Q: The target is Protein sel-1 1, with this sequence: MADIQEAKKFVELLIARFHKSCDTIDRDVEEWYNDQRQDDVAYFNLISTHPSLEHREIALATLYKHGFGTSQSTAKAVELYEKASQSGDVYGDCELARYYREKDDGEDDAKRSLEYANKAADGNVPYGYYVLGELNEIGAPVEENKQEALKLYKKAAEGGYVDANLKVAELFIEKALLWYGIAADKGNVQARIRLDEYTKIMAKWM

The starting minibinder is: MRREARRILRRLRSLSYDESKRIADLLAEAALEAKAEGNEVLYQNMAGLAYIAGSHVEEEEARRRRRRR

The predicted pose of the binder on its target:
Amino acid sequence: MADIQEAKKFVELLIARFHKSCDTIDRDVEEWYNDQRQDDVAYFNLISTHPSLEHREIALATLYKHGFGTSQSTAKAVELYEKASQSGDVYGDCELARYYREKDDGEDDAKRSLEYANKAADGNVPYGYYVLGELNEIGAPVEENKQEALKLYKKAAEGGYVDANLKVAELFIEKALLWYGIAADKGNVQARIRLDEYTKIMAKWM
Amino acid sequence: MRREARRILRRLRSLSYDESKRIADLLAEAALEAKAEGNEVLYQNMAGLAYIAGSHVEEEEARRRRRRR
Repeated sequence: MADIQEAKKFVELLIARFHKSCDTIDRDVEEWYNDQRQDDVAYFNLISTHPSLEHREIALATLYKHGFGTSQSTAKAVELYEKASQSGDVYGDCELARYYREKDDGEDDAKRSLEYANKAADGNVPYGYYVLGELNEIGAPVEENKQEALKLYKKAAEGGYVDANLKVAELFIEKALLWYGIAADKGNVQARIRLDEYTKIMAKWM
Repeated sequence: MRREARRILRRLRSLSYDESKRIADLLAEAALEAKAEGNEVLYQNMAGLAYIAGSHVEEEEARRRRRRR
């Protein structure tokens, strides 16, 4: 039997992904699915029809995306995320930024991810800054700019989005490679030693 | 923080002792840069990661000394 408090907990998890960590809270979402598996259709019906549930379109779309209590349909999920975005729900923007970032099929997907990541960042959701950082790091649709990516990851981390902390660390490693490379090209023997060390670190870190 | 600590420790395990020391130093540098910029949240996060990396390095050094005895 579906329980409205469990449906609210599901919504809270979905939102927390964008404020704290997709990497960690996706696991908590998967646990929720496992715990509620036997009532999946009841939860789908509750979420699809409950008039007062906050972010109902986000929750319903996510059930379609996972196939929880319904046939799996990414197309329906995207349609509902777009409806949420058009209605001013910034978490629809977060979901679409993530969807197009993960789909990553050409320039159009990169442009769509950028559009929705900007909307999420304008709404002060730290995940928006994180996606903007990724787009600047890979150089699509904007030109690659790792200094801008670092600034954006720092903003995401400042907002509490912890996945950005490792990105900052990675870019510091890359920055060390660049600086030691420049000095090594000018004949600095110690810089050449450091360059070799950080090259090995980068290969193992990634 | 526990999950983040596990992630950094997992990455550190693939590195040598000296490589791990370099990462601890870089994380401390990142923390100091964040502090100078007034980004207190990032400062605390990076300082915490630097501490975890440094503690891992100290534990590995202690193991190396015990094996030499």

All structures and binding effects discussed here are computed predictions, not measurements. What does Arg3Lys/Glu29Lys, in the binder's first and second helices, do?

A: It scores below the starting design, which remains the parent, the best so far. Lys3 still touches target Thr24 but loses arginine's hydrogen bond to that backbone and its salt bridge to target Asp28. Lys29 meets target Phe172 more fully than glutamate does. The lost polar contacts may outweigh that, though neither change is isolated.

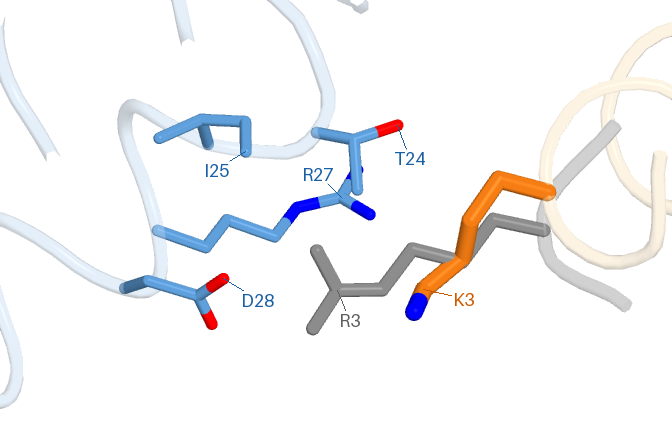
Arg3Lys is shown with the old side chain gray, the new one orange, and target residues including Thr24, Arg27 and Asp28 blue. Dashes in these pictures mark polar contacts in a single prediction; a bond that most other predictions lack is treated as absent in the text.

Q: What about Arg11Tyr, in the first helix?

A: It is a large predicted loss. Arg11 pairs with target Glu170, lies against target Trp205 and hydrogen-bonds to its backbone. The variant cannot be placed reliably, so it is only an inference that a rigid, neutral ring substitutes poorly for a flexible, charged arm.

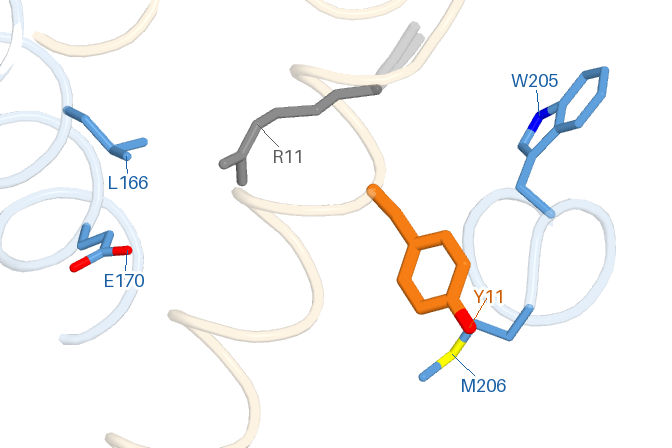
Arg11Tyr appears beside target Leu166, Glu170 and Trp205.

Q: And Leu26Tyr/Glu33Asp, both in the second helix?

A: That comes out far behind in the prediction. In the parent, Leu26 rests on target Ile173 and Tyr198, while Glu33 bridges target Lys154 and Lys175. No trustworthy pose emerges; tyrosine may be too bulky, aspartate too short, or both.

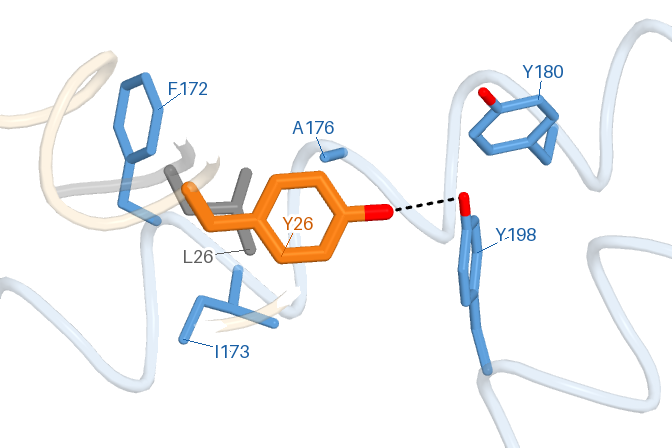
Leu26Tyr is shown with target Phe172, Ile173 and Tyr198.

Q: How does Arg3Glu/Glu4Leu, early in the first helix, fare?

A: It is predicted to bind much more tightly and becomes the parent. Arg3 sits near the similarly charged target Arg27, whereas Glu3 forms a salt bridge with it. Leu4 gives up a hydrogen bond to target Asn165 but extends its packing to target Val162 and Leu166. Binder Arg7 switches its salt bridge from target Asp23 to Asp163, and binder Arg11 loses its polar contacts. Charge matching and hydrophobic burial could both contribute.

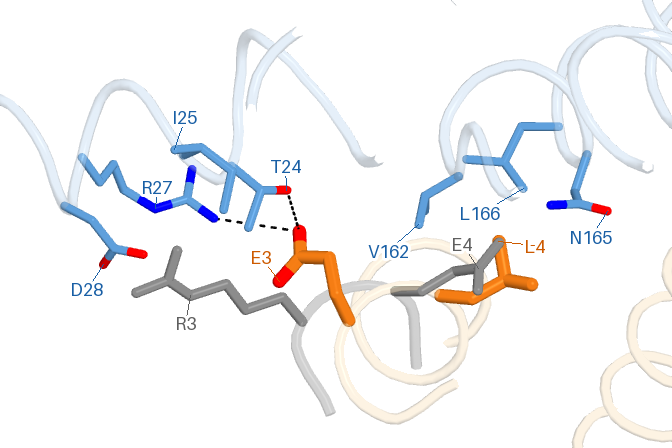
Arg3Glu/Glu4Leu is drawn with target Thr24, Arg27, Val162, Asn165 and Leu166.

Q: What happens with Ala30Gly/Glu37Asp, in the second helix?

A: The modelled interaction gets much weaker. Asp37 keeps the salt bridge to target Lys154, but Gly30 loses most of alanine's contact with target Phe172. Glycine also tends to destabilize helices, making it a plausible but unproven cause.

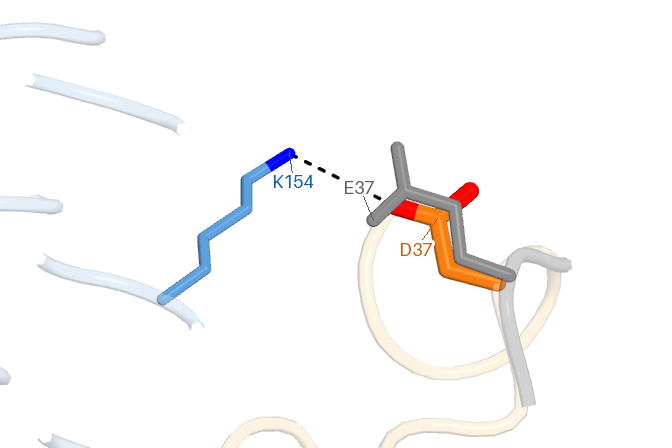
Glu37Asp appears beside target Lys154.

Q: And Arg7Thr/Ala30Tyr, across the first two helices?

A: It scores below the parent. Thr7 touches target Val162 but lacks arginine's hydrogen bonds to target Ser21 and Thr24 and its salt bridge to Asp163. Tyr30 keeps target Phe172, reaches Val168 and hydrogen-bonds to Lys154. These additions apparently fail to compensate, and binder Glu3 loses its salt bridge too.

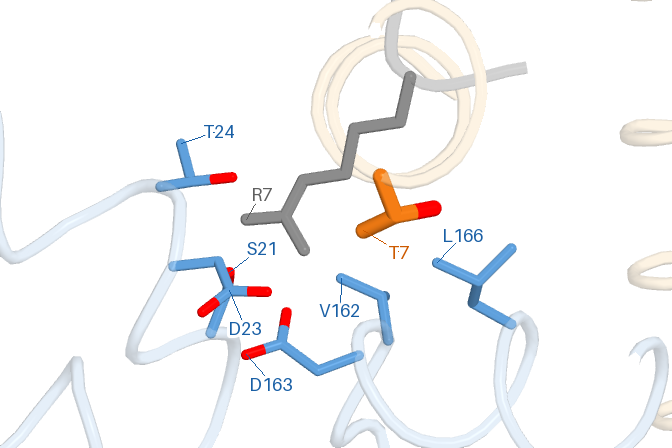
Arg7Thr is shown with target Ser21, Thr24, Val162 and Asp163.

Q: What does Leu4Ser/Glu29Trp do?

A: It is predicted to bind much more weakly. Ser4 replaces leucine's packing with hydrogen bonds to target Asn165 and the Val162 backbone, while Trp29 settles against target Phe172 and Lys175. Uncovering the hydrophobic patch under binder position 4 seems a likely cost, though tryptophan may share the blame.

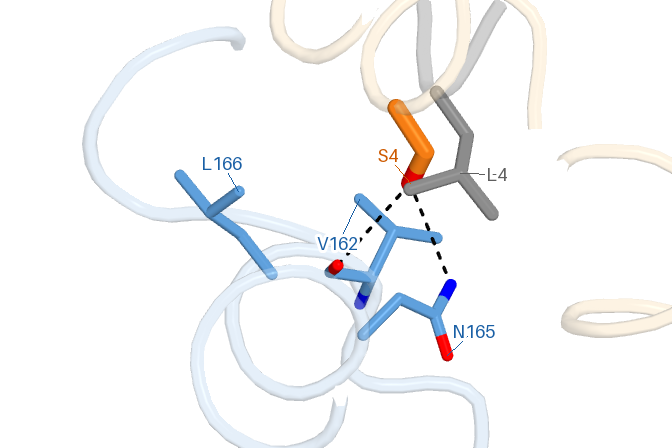
Leu4Ser is drawn with target Val162, Asn165 and Leu166.

Q: What about Ile8Val, in the first helix?

A: It scores about level with the parent, which stays. The smaller valine only grazes target Trp205 and Leu166, while binder Arg11 regains its hydrogen bond to the Trp205 backbone. Isoleucine's fuller contact with that tryptophan seems dispensable.

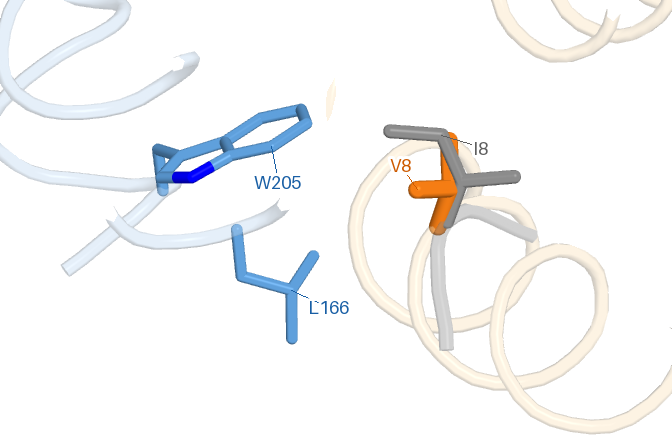
Ile8Val appears with target Leu166 and Trp205.

Q: How does Glu19Tyr/Glu37Gln, at opposite ends of the second helix, fare?

A: It falls far behind in the prediction. In the parent, Glu19 pairs with target Lys204 and Glu37 with target Lys154. Neutral replacements cannot form those salt bridges, a possible explanation, but the variant's pose is too uncertain to check.

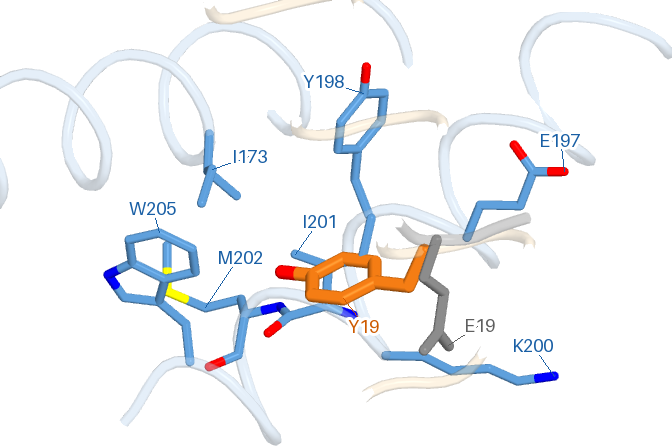
Glu19Tyr is overlaid on the parent's pose near target Lys200, Ile201 and Trp205.

Q: And Glu3Asp/Leu42Val, in the first and third helices?

A: That is a large predicted loss. Asp3 hydrogen-bonds to target Thr24 but no longer pairs with target Arg27. Val42 still touches target Lys154, although binder Asn39 loses its hydrogen bond to that lysine's backbone. Shorter reach at either position could matter.

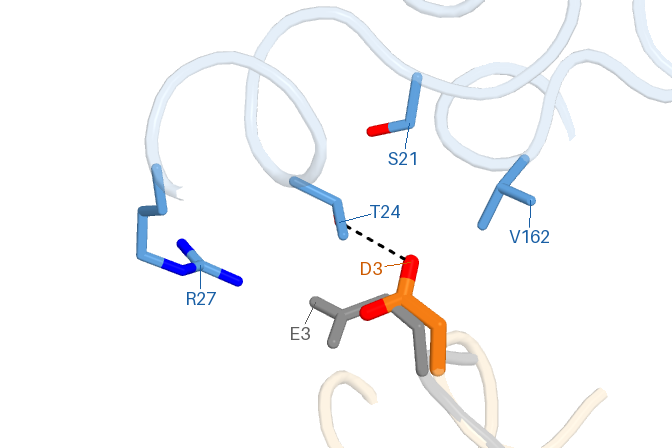
Glu3Asp is shown with target Thr24 and Arg27.

Q: What happens with Ile8Val/Leu26Val?

A: It comes out ahead in the prediction, and both changes enter the parent. Val8 contacts target Trp205, while Val26 keeps leucine's partners, target Ile173 and Tyr198, and adds Phe172. Since Ile8Val alone makes little difference, the gain probably comes from Leu26Val or the combination, with compact valine fitting well among those hydrophobic residues.

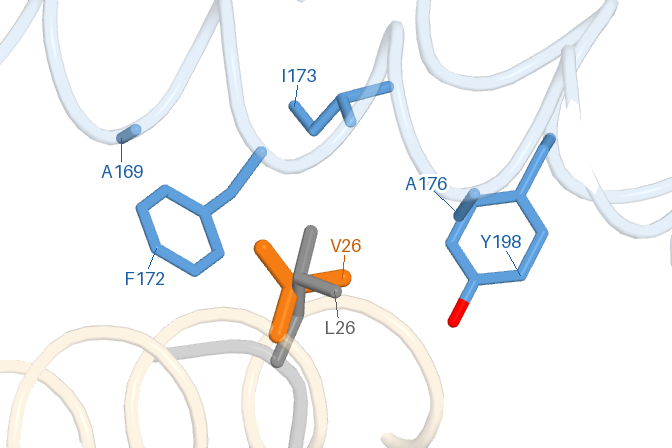
Leu26Val is drawn with target Phe172, Ile173 and Tyr198.

Q: What about Arg7Ala/Arg22Lys, in the first and second helices?

A: The modelled interaction gets weaker. Ala7 retains contact with target Leu166 but cannot make arginine's hydrogen bonds or salt bridge. Lys22 preserves the salt bridge to target Glu197 and most of the packing, so position 7 is the likelier cause.

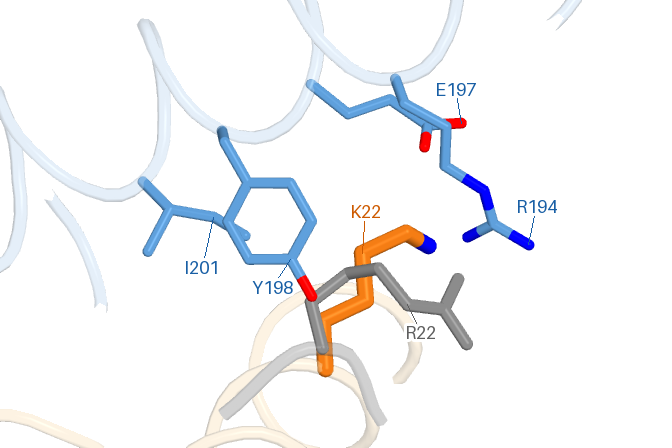
Arg22Lys appears with target Arg194, Glu197, Tyr198 and Ile201.

Q: And Arg7Lys/Glu33Ala?

A: It scores below the parent. Lys7 keeps the links to target Thr24 and Asp163 but misses Ser21. Ala33 still touches target Phe172 but forfeits the salt bridges to target Lys154 and Lys175. The missing negative charge may matter most, though the changes are not separated.

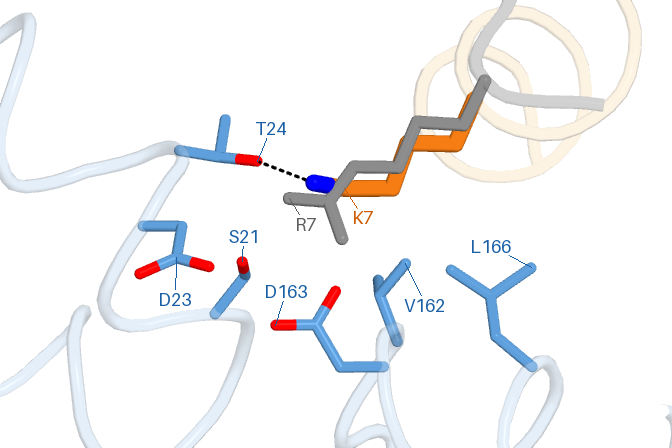
Arg7Lys is shown with target Ser21, Thr24 and Asp163.

Q: What does Arg11Gln do?

A: It is predicted to bind far more weakly. In this parent, Arg11 lies along target Trp205 and hydrogen-bonds to its backbone; the variant has no dependable pose. With tyrosine also faring poorly, arginine's reach or charge appears important.

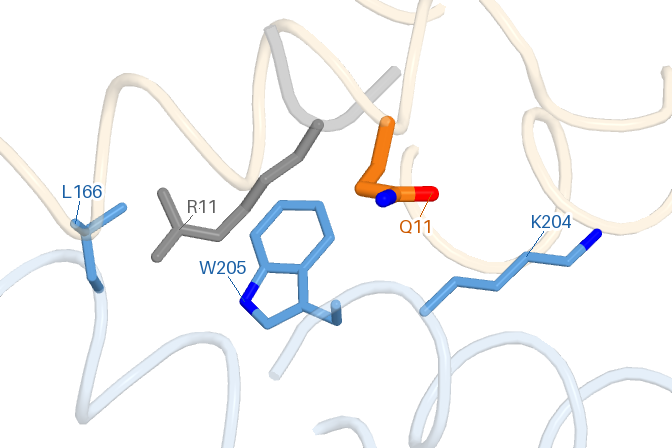
Arg11Gln is overlaid on the parent's pose near target Leu166, Lys204 and Trp205.

Q: How does Leu4Asn/Ala30Tyr fare?

A: It scores far below the parent. Leu4 covers target Val162 and Leu166, and Ala30 meets target Phe172, but their replacements cannot be placed with confidence. The result fits a hydrophobic preference at position 4, although Tyr30 also appears in an earlier losing design.

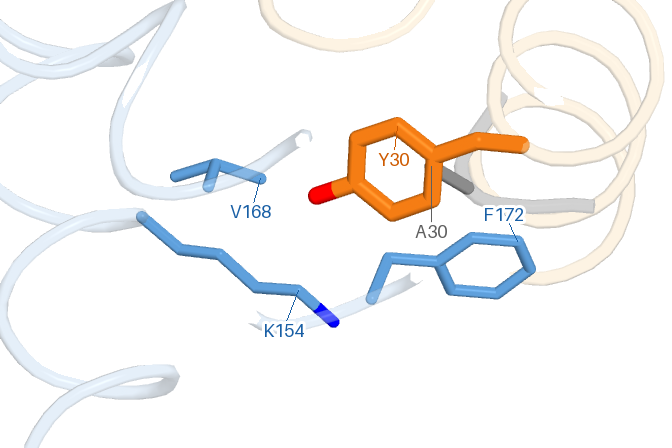
Ala30Tyr is drawn with target Lys154, Val168 and Phe172.

Q: What about Ile23Met, in the second helix?

A: It is a predicted gain and becomes the parent. Met23 touches the same target residues as isoleucine, Ile173, Ile201 and Trp205, so its partners alone do not explain why. Its flexible chain may fit them more comfortably. Elsewhere, the backbone of binder Ser14 gains a hydrogen bond to target Lys204, while some packing contacts come and go.

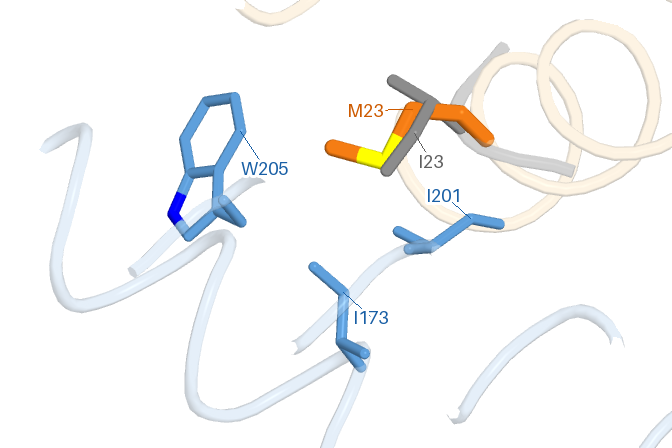
Ile23Met appears with target Ile173, Ile201 and Trp205.

Q: And Asp18Arg/Glu19Gln, at the start of that helix?

A: The modelled interaction gets much weaker. Arg18 might be expected to relieve Asp18's repulsion with target Glu197, but Gln19 cannot keep the salt bridge to target Lys204. Without a reliable pose the cause is open, though both designs that neutralize Glu19 fall far behind.

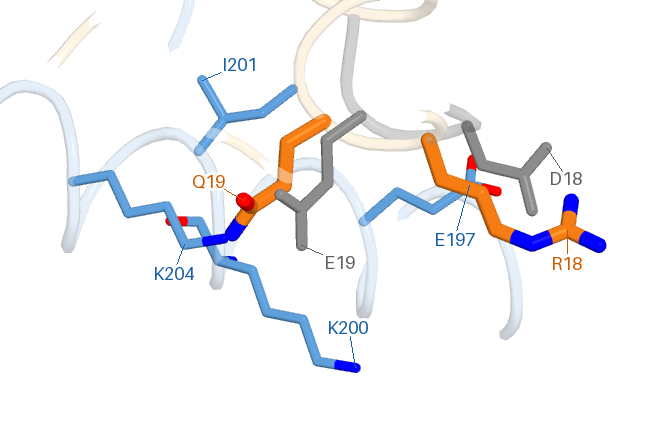
Asp18Arg/Glu19Gln is overlaid on the parent's pose near target Glu197, Lys200, Ile201 and Lys204.

Q: Which design is best overall?

A: The one carrying Arg3Glu/Glu4Leu/Ile8Val/Ile23Met/Leu26Val, which scores far above the start and has a confidently predicted interface. Its sequence is: MRELARRVLRRLRSLSYDESKRMADVLAEAALEAKAEGNEVLYQNMAGLAYIAGSHVEEEEARRRRRRR

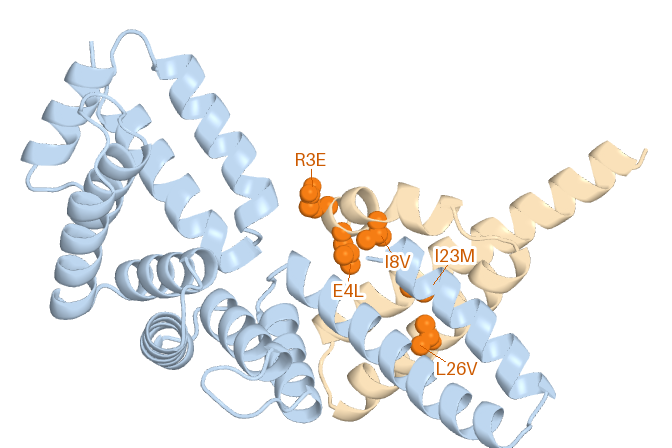
The final complex shows the target pale blue, the binder pale orange, and side chains that differ from the start as orange spheres.

Q: What does this target want from a binder?

A: The predictions favor hydrophobic contacts bordered by matched charges. On the binder, that means leucine at 4 against target Val162 and Leu166, methionine at 23 among target Ile173, Ile201 and Trp205, and compact valine at 26 and alanine at 30 against target Phe172.

Around these, they favor binder Arg7 facing target Asp163, Arg11 on target Trp205, Glu19 by target Lys204, and Glu33 and Glu37 by target Lys154. Binder Glu3 suits the area around target Thr24 and Arg27, although its salt bridge is absent from the final model.

They disfavor replacing Arg7 or Arg11, putting a polar residue at 4, using tyrosine at 26 or glycine or tyrosine at 30, and shortening or neutralizing those glutamates. The preferences at 11 and 23 rest on single changes; the others come from paired changes and are less certain.